# Designing a minibinder against a Novosphingobium heme-binding protein

The target is a heme-binding protein from Novosphingobium sp. AAP83, and the sequence used here may be a single domain of it. The binding site is a largely helical surface where leucine, phenylalanine and methionine side chains lie among polar and charged residues.

Target sequence: MGSQTMGDAVIALAVARKQTVTVAIVDAGGNLLYFRRMDGTGTGTIPAAIGKAKSALALEAPTQTFSDMASRNLGLALGFLSSDFTILGGGQPIRINGMVVGGIAVSGGAGGEDDLYNNAGLAAIGATLAD

Starting binder, 93 residues: SDKPLKMPKKAIEREARRYLKKMRKHSARAKKNPPKTEEELLREWMKKKENMIEFYEFMAAYQPGEQRRIYKKAIKMLKKVLKRLKKRLKALQ

The predicted pose of the binder on its target:
């Protein structure tokens, strides 16, 4: 799958932008393949990034989709959270040839930029952000 | 007809609490005995989505138009993933 290539591309972009992030990549079974927390990012980004990557894999959609639904109705938020799915944006499914083979997520970036970093990781293996 | 069903606010809250208790038990059991095979993993993932769909269908019946549409979107997303999980499970057999 190229998880090291993806993760390293995320970190390289963060360095180039003088930002610190946490990146997590999981396989099709939800097992962690790549994890890096840059010095200076808060420890809360550890479970956040892992949770976003697993959620995007499990629901086969960007976590921003759940975040948008949850923000509009508390009952929807309760359903996602009680099922151990995040309601935070910044997670993306990894698709290869139309198949979801994993999840990637970034946390700790400047507001709204987690998917910018995810795109750098996905692009490094020729994949794209999910719809 | 898209008129919502009526139910006292306390009855809706009671059903939501029952669902949350069920999901907490499911999550705790899975953490204590994590799935060891791909089949067990897929079955756990499918059960979670089936429970979410059941709850969201219940809640959707009591929502006014705009909110009901958001629930139906979530249900459709979950059903799409559930269908793919069923195909993955069948391919293992």
């Amino acid at each position: 799958m190229g998880s090291q290539t993806m993760g390293d591309a995320v970190i390289a972009l963060a360095v180039a932008r003088k930002q610190t992030v946490t990146v997590a990549i999981v396989d099709a079974g939800g097992n962690l393949l790549y994890f890096r927390r840059m010095d200076g990012t808060g420890t809360g980004t550890i479970p956040a990034a892992i949770g976003k990557a697993k959620s995007a894999l499990a629901l086969e959609a960007p976590t921003q989709t759940f975040s948008d639904m949850a923000s509009r109705n508390l009952g929807l938020a309760l359903g996602f959270l009680s099922s151990d799915f995040t309601i935070l944006g910044g997670g993306q499914p990894i698709r290869i040839n139309g198949m979801v083979v994993g999840g990637i997520a970034v946390s700790g970036g400047a507001g709204g930029e987690d998917d910018l970093y995810n795109n750098a990781g996905l692009a490094a293996i020729g994949a794209t952000l999910a719809d | 007809s898209d008129k919502p069903l009526k139910m006292p606010k306390k009855a809706i809250e009671r059903e939501a609490r029952r669902y949350l208790k069920k999901m907490r038990k499911h999550s705790a059991r899975a953490k204590k005995n994590p799935p060891k095979t791909e089949e067990e993993l897929l079955r756990e993932w499918m059960k979670k989505k089936e429970n979410m769909i059941e709850f969201y269908e219940f809640m959707a019946a009591y929502q006014p138009g705009e909110q009901r549409r958001i629930y139906k979107k979530a249900i459709k997303m979950l059903k799409k993933v559930l269908k793919r999980l069923k195909k993955r499970l069948k391919a293992l057999q």

All structures and binding effects described here come from computation rather than experiment. Each design makes one replacement in the running best, initially the starting binder, and is compared with it.

## The contact faces of binder helices 2 and 3

Problem: Binder Y56, in helix 2, lies against target L76 and G79 and hydrogen-bonds to the backbone of L76 and F80. What does Y56R do?

Solution: Predicted binding is far weaker, and the variant has no reliable modelled position on the target. Arginine can form hydrogen bonds, but its flexible, charged side chain is probably a poor substitute for a ring on this nonpolar patch. The starting binder stays.

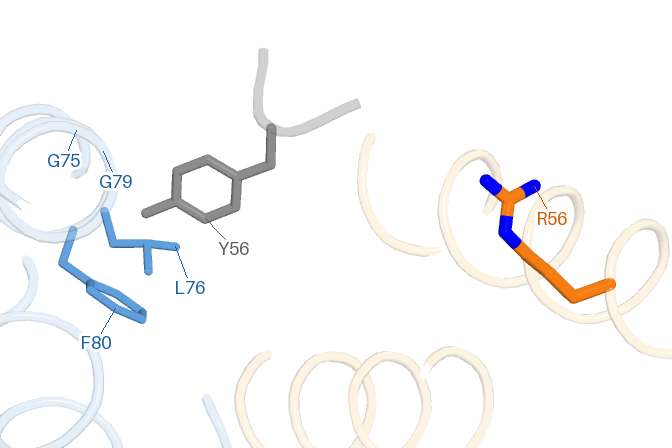
Y56R is laid onto the earlier pose near target L76, G79 and F80, with the old side chain gray, the new one orange and target residues blue. Throughout, dashed lines are the polar contacts of just the one model drawn; the description keeps to bonds found in a majority of the models.

Problem: In helix 3, binder R84 forms a salt bridge with target E60. How does R84V fare?

Solution: It is a much poorer predicted binder and is set aside. No trustworthy complex emerges. Valine is short and uncharged, so losing the pairing with E60 is the likely cost.

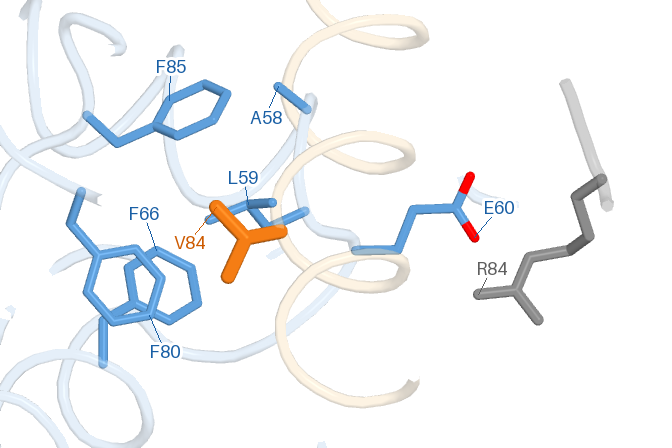
R84V is laid onto the earlier pose near target L59, E60 and F66.

Problem: Binder F55, in helix 2, only grazes target G75 and G79. What follows from F55M?

Solution: The modelled interaction gets much weaker, so F55 stays. Methionine rests against G79, but the binder shifts. Some contacts form elsewhere, while binder L41 leaves target G29, and binder I70 and Y71 lose interactions with target L76. The rigid ring may help seat the binder despite its light contact.

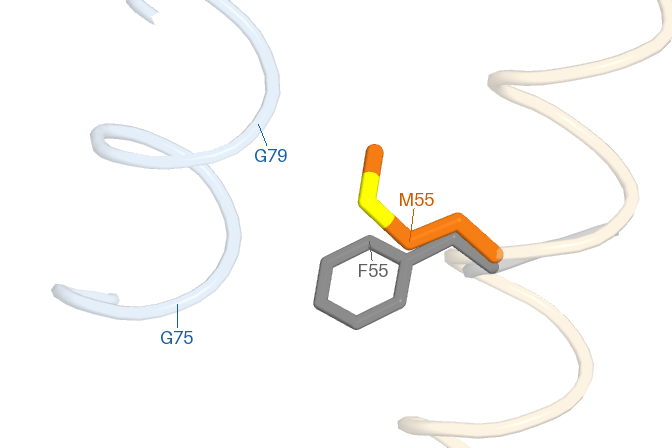
F55M is shown beside target G75 and G79.

Problem: Binder Q67, in helix 3, hydrogen-bonds to the backbone of target R72 and to N73, which it also leans against. What is the effect of Q67Y?

Solution: The replacement is predicted to be severely damaging and is dropped. The binder's placement becomes uncertain. Glutamine's slim amide both donates and accepts hydrogen bonds, and a bulky tyrosine probably cannot match its geometry on this loop.

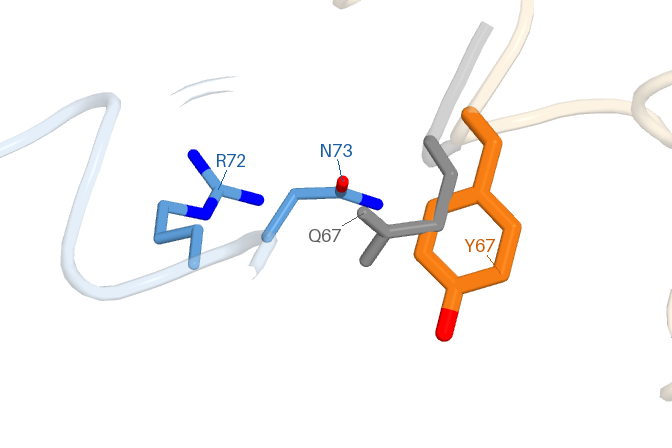
Q67Y is laid onto the earlier pose beside target R72 and N73.

Problem: Binder K83, also in helix 3, has no lasting contact with the target. What does K83A do?

Solution: It is predicted to boost binding, and this design becomes the running best. Alanine makes no lasting contact either, so the interface does not explain the gain. Alanine's preference for helices, or the removal of a charge from a lysine-rich stretch, might contribute.

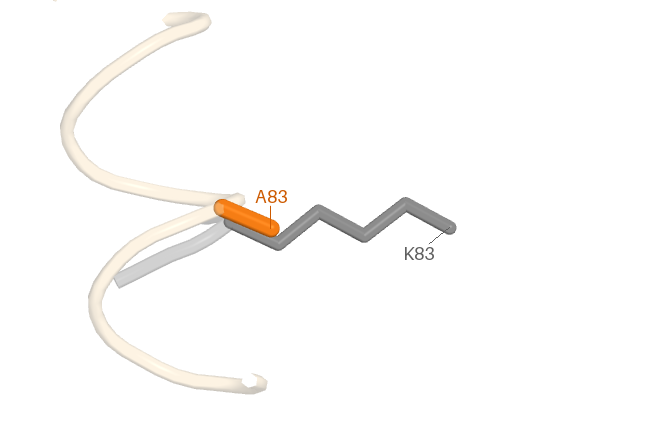
K83A is shown with no target residue close enough to draw.

## Binder helices 1 and 3 along the target's loops

Problem: Binder S27, in helix 1, hydrogen-bonds to target D84. How does S27A compare?

Solution: Predicted binding is weaker, so S27 stays. Alanine keeps no steady hold on the target, although binder Y19 gains a hydrogen bond to target S82 and binder F55 reaches target L78. With neither a hydroxyl nor much bulk, alanine probably has little to offer this edge.

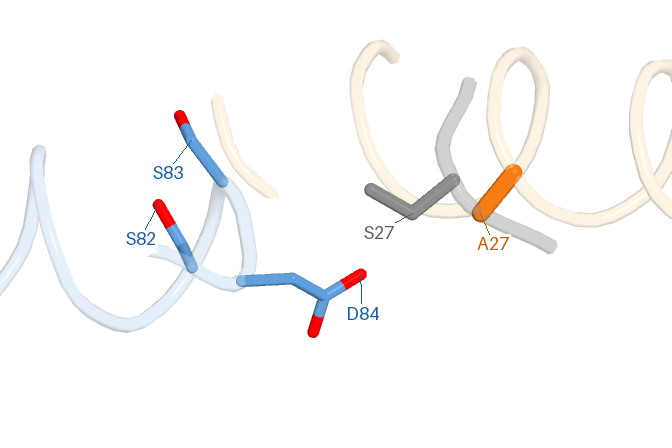
S27A is shown near target S82, S83 and D84.

Problem: In the running best, binder R84 both rests against target E60 and forms a salt bridge with it. What happens with R84M?

Solution: The modelled interaction gets far weaker, and R84 is kept. As with valine, no dependable binding position is found. Methionine restores much of arginine's length without its charge, which suggests that reach alone is insufficient opposite E60.

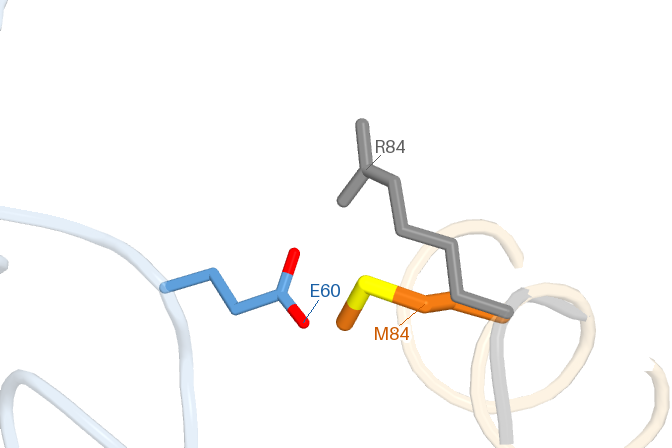
R84M is laid onto the earlier pose beside target E60.

Problem: Binder Y71, in helix 3, hydrogen-bonds to target N73 and covers N73, G75 and L76. What does Y71G do?

Solution: It is predicted to diminish binding sharply and is discarded. The complex cannot be modelled with confidence. Glycine removes both ring and hydroxyl and may also loosen the helix, and this design cannot separate those effects.

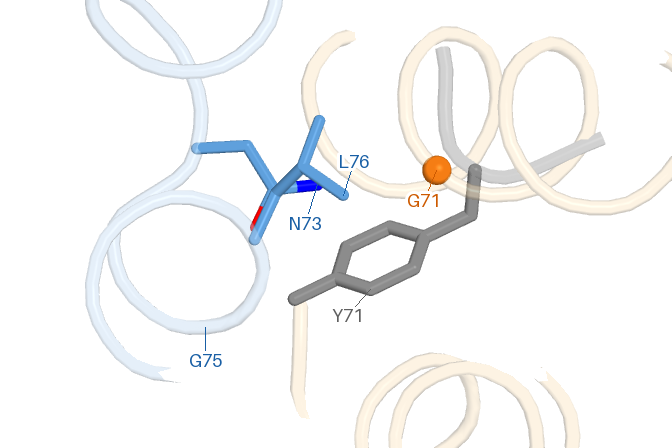
Y71G is shown with target N73, G75 and L76.

Problem: Binder K73, in helix 3, lies against target M69. How does K73E fare?

Solution: This design is a better predicted binder and becomes the running best, carrying K83A+K73E. Glutamate only brushes target M69 and R72, with no salt bridge. Binder M23 gains contact with target S82, while binder Q67 loses its bond to the R72 backbone and binder I70 leaves M69. Removing a positive charge near R72 plausibly eases repulsion.

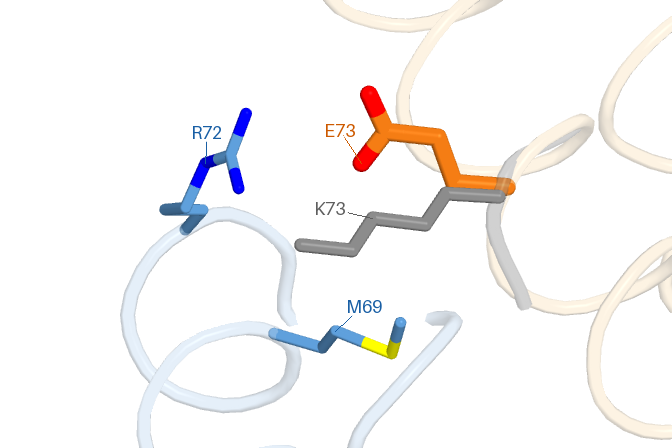
K73E is shown near target M69 and R72.

## The surface from target L78 to F85 and its neighbours

Problem: Binder L20, in helix 1, sits against target L78. What is the effect of L20R?

Solution: Predicted binding is weaker, and L20 stays. Arginine still touches L78, but nearby contacts rearrange: binder Y19 and M23 gain contact with target S83, binder R24 leaves target S82, and the salt bridge from binder K31 to target D84 is lost. A nonpolar partner probably suits L78 better than a charged one.

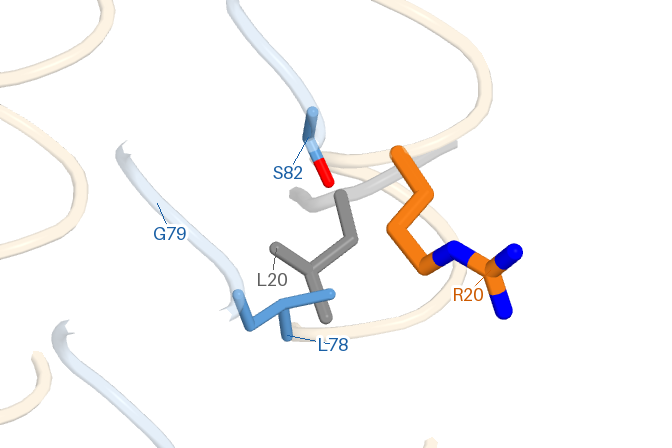
L20R is shown near target L78, G79 and S82.

Problem: Binder F55 now rests against target G79. What does F55M do in this background?

Solution: It again gives a far poorer predicted binder and is dropped. Methionine keeps the G79 contact, and binder Y56 and Q67 gain interactions. However, binder M23 leaves target G79 and S82, and binder I70 leaves target L76. Glycine exposes a flat stretch of backbone, which a ring may cover better than a flexible chain.

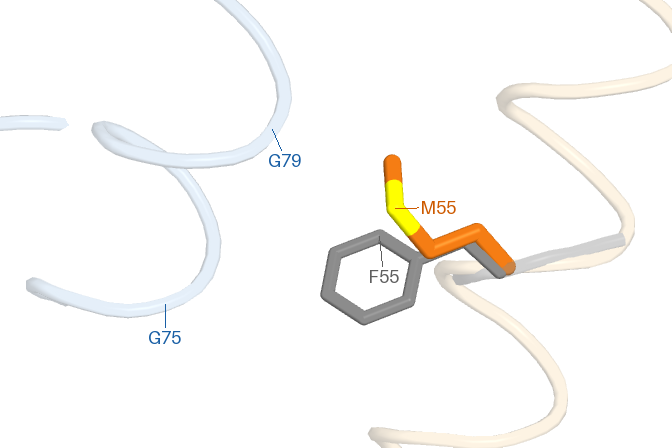
F55M, in the later background, is shown beside target G75 and G79.

Problem: Binder K49, in helix 2, hydrogen-bonds to the backbone of target A58. What follows from K49F?

Solution: The modelled interaction gets stronger, so the running best now carries K83A+K73E+K49F. Phenylalanine nestles against target A58, L59 and F85. Binder W45 also reaches A58 and binder Q67 regains its bond to the R72 backbone, though binder I70, M77 and V81 each give up some contact. Covering this hydrophobic patch is probably worth more than lysine's hydrogen bond.

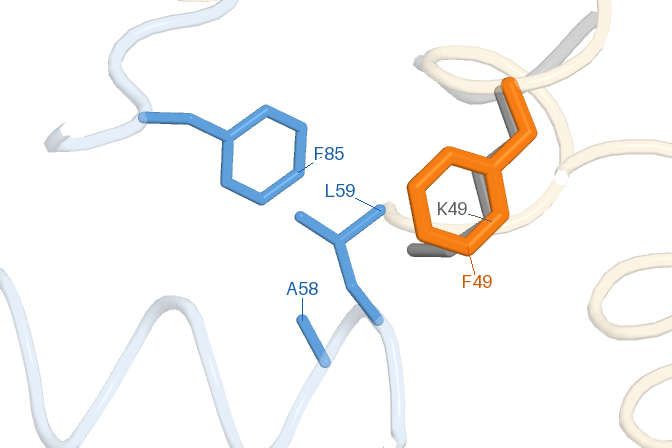
K49F is shown with target A58, L59 and F85.

Problem: Binder M23, in helix 1, touches target G79 and S82. How does M23Q compare?

Solution: It is predicted to diminish binding and is not kept. Glutamine touches S82 and S83 and hydrogen-bonds to S83, but no longer meets G79. The new bond apparently fails to make up for the lost nonpolar cover.

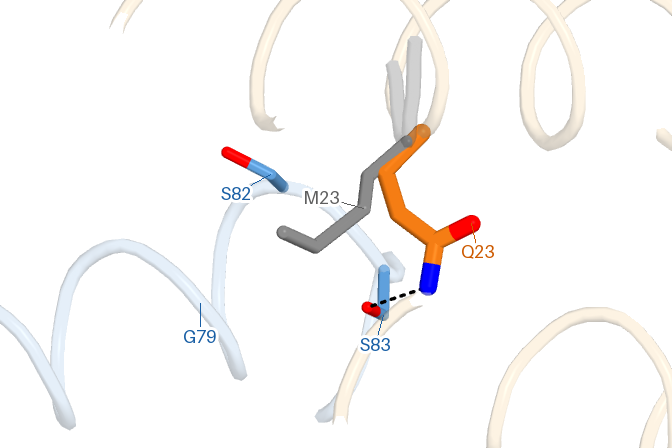
M23Q is shown near target G79, S82 and S83.

Problem: Binder M52, in helix 2, fits against target F80, S83 and F85. What does M52F do?

Solution: The design is a poorer predicted binder, so M52 stays. Phenylalanine keeps those partners and adds G79, but binder M23 leaves target S82, and binder R88 loses its salt bridge with target E60. Flexible methionine may fit beside the target's rings without displacing other contacts.

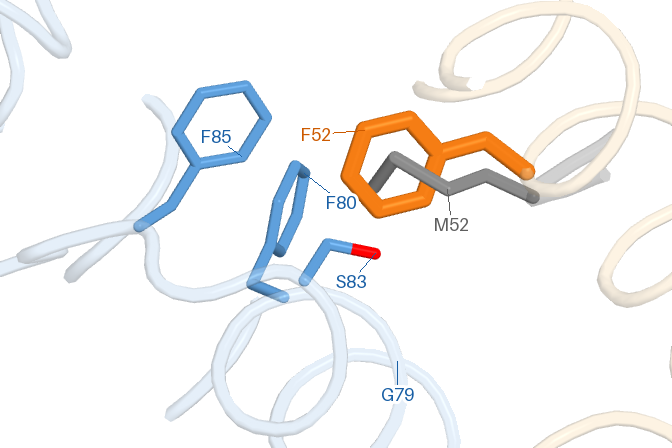
M52F is shown with target G79, F80, S83 and F85.

Problem: Binder Y56 now touches target L76, G79 and F80 and still hydrogen-bonds to the backbone of L76 and F80. What is the effect of Y56L?

Solution: Predicted binding is weaker, and Y56 is retained. Leucine touches only L76 and cannot form the side-chain hydrogen bonds. Binder M23 and M52 also lose contacts, although binder F55 reaches target G75. Together with Y56R, this suggests that the position needs tyrosine's combination of ring and hydroxyl.

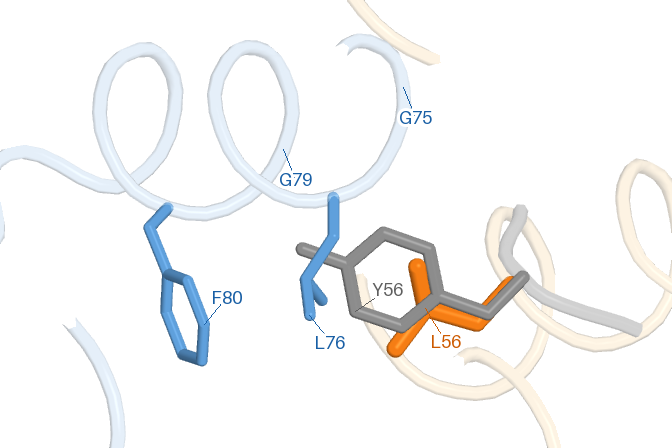
Y56L is shown with target G75, L76, G79 and F80.

## The rim near target S82 and M69

Problem: Binder S27 now hydrogen-bonds to the backbone of target S82. How does S27V fare?

Solution: The replacement is predicted to be tolerated, with no clear gain, so the running best stands. Valine lies against target S83 and D84, and binder R24 gains a hydrogen bond to S82. Unlike alanine, valine seems large enough to offset the missing hydroxyl through close contact.

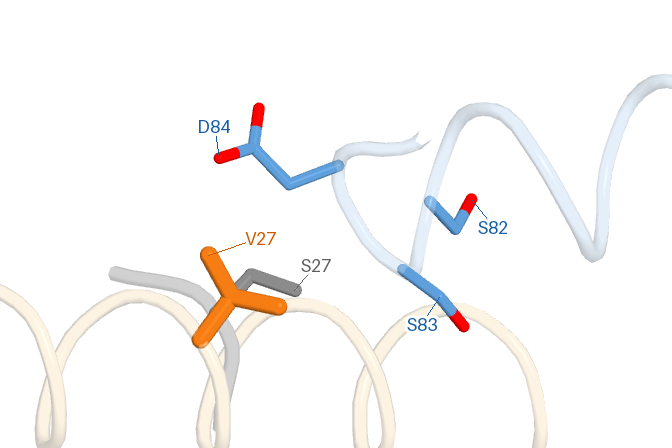
S27V is shown near target S82, S83 and D84.

Problem: Binder I70, in helix 3, touches target M69, R72 and N73. What happens with I70M?

Solution: Predicted binding is about the same, and I70 stays. Methionine keeps R72 and N73 but leaves M69. Binder M77 and V81 regain contacts, while binder K48, A74 and R88 lose some, and these changes may roughly cancel.

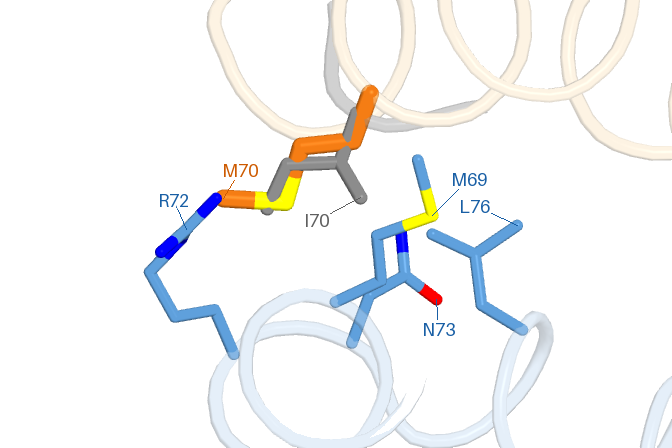
I70M is shown with target M69, R72, N73 and L76.

Problem: Binder M23 still lies against target G79 and S82. What does M23F do?

Solution: The modelled interaction is essentially unchanged, so M23 is kept. Phenylalanine touches the same residues. Set beside M23Q, this suggests that nonpolar character matters more here than exact shape.

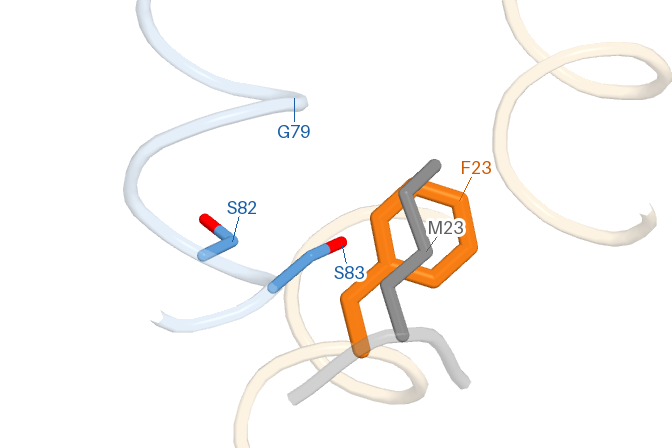
M23F is shown near target G79, S82 and S83.

Problem: Binder E73 rests against target M69. What follows from E73Q?

Solution: This is an equally good predicted binder, as far as can be told, and E73 stays. Glutamine keeps the M69 contact. The earlier gain from K73E therefore probably owes more to removing lysine than to adding a negative charge.

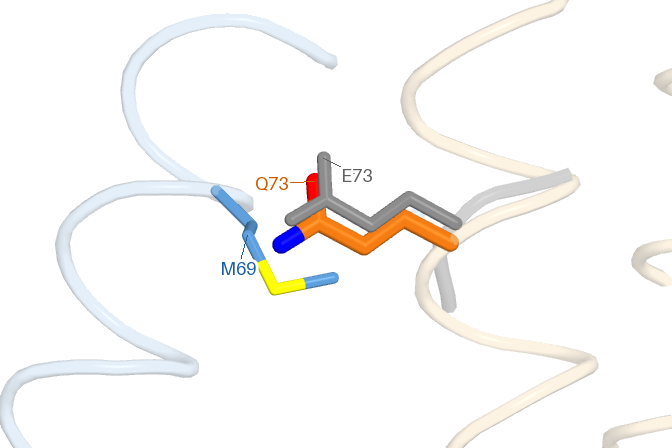
E73Q is shown beside target M69.

## The whole interface

The best design overall carries K49F+K73E+K83A. Its predicted binding is much stronger than that of the starting binder, and its interface is modelled with confidence.

Final binder: SDKPLKMPKKAIEREARRYLKKMRKHSARAKKNPPKTEEELLREWMKKFENMIEFYEFMAAYQPGEQRRIYKEAIKMLKKVLARLKKRLKALQ

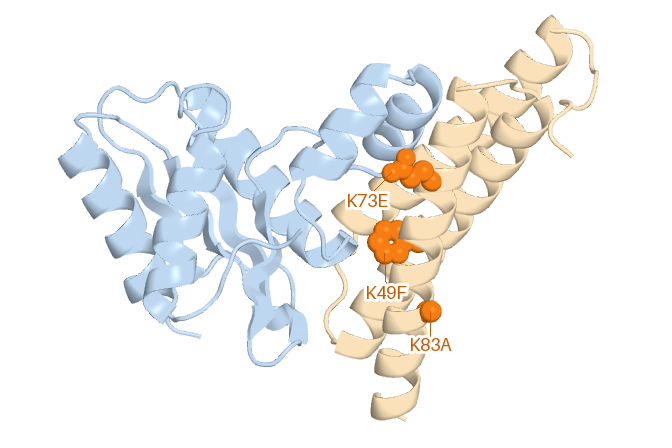
The whole final complex is shown with the target pale blue, the binder pale orange and the side chains that differ from the start as orange spheres.

The predictions favor nonpolar cover across the middle of this site. Binder F49 suits the patch of target A58, L59 and F85, while flexible M52 does better than a ring beside target F80 and F85. Binder F55 is preferred over methionine at target G79. In helix 1, L20 suits target L78, and position 23 accepts methionine or phenylalanine.

They also favor specific polar partners. Binder Y56 and Y71 combine ring contact around target L76 with hydrogen bonds, Q67 engages target R72 and N73, and R84 supplies a positive charge opposite target E60. The rim is more forgiving: binder position 27 takes serine or valine, 70 takes isoleucine or methionine, and 73 takes glutamate or glutamine. Away from the target, alanine is favored over lysine at binder position 83.

In the binder, the predictions argue against arginine at 20 or 56, lysine at 49 or 73, glutamine at 23, alanine at 27 and tyrosine at 67. They also disfavor giving up the tyrosines at 56 and 71 or the charge at 84.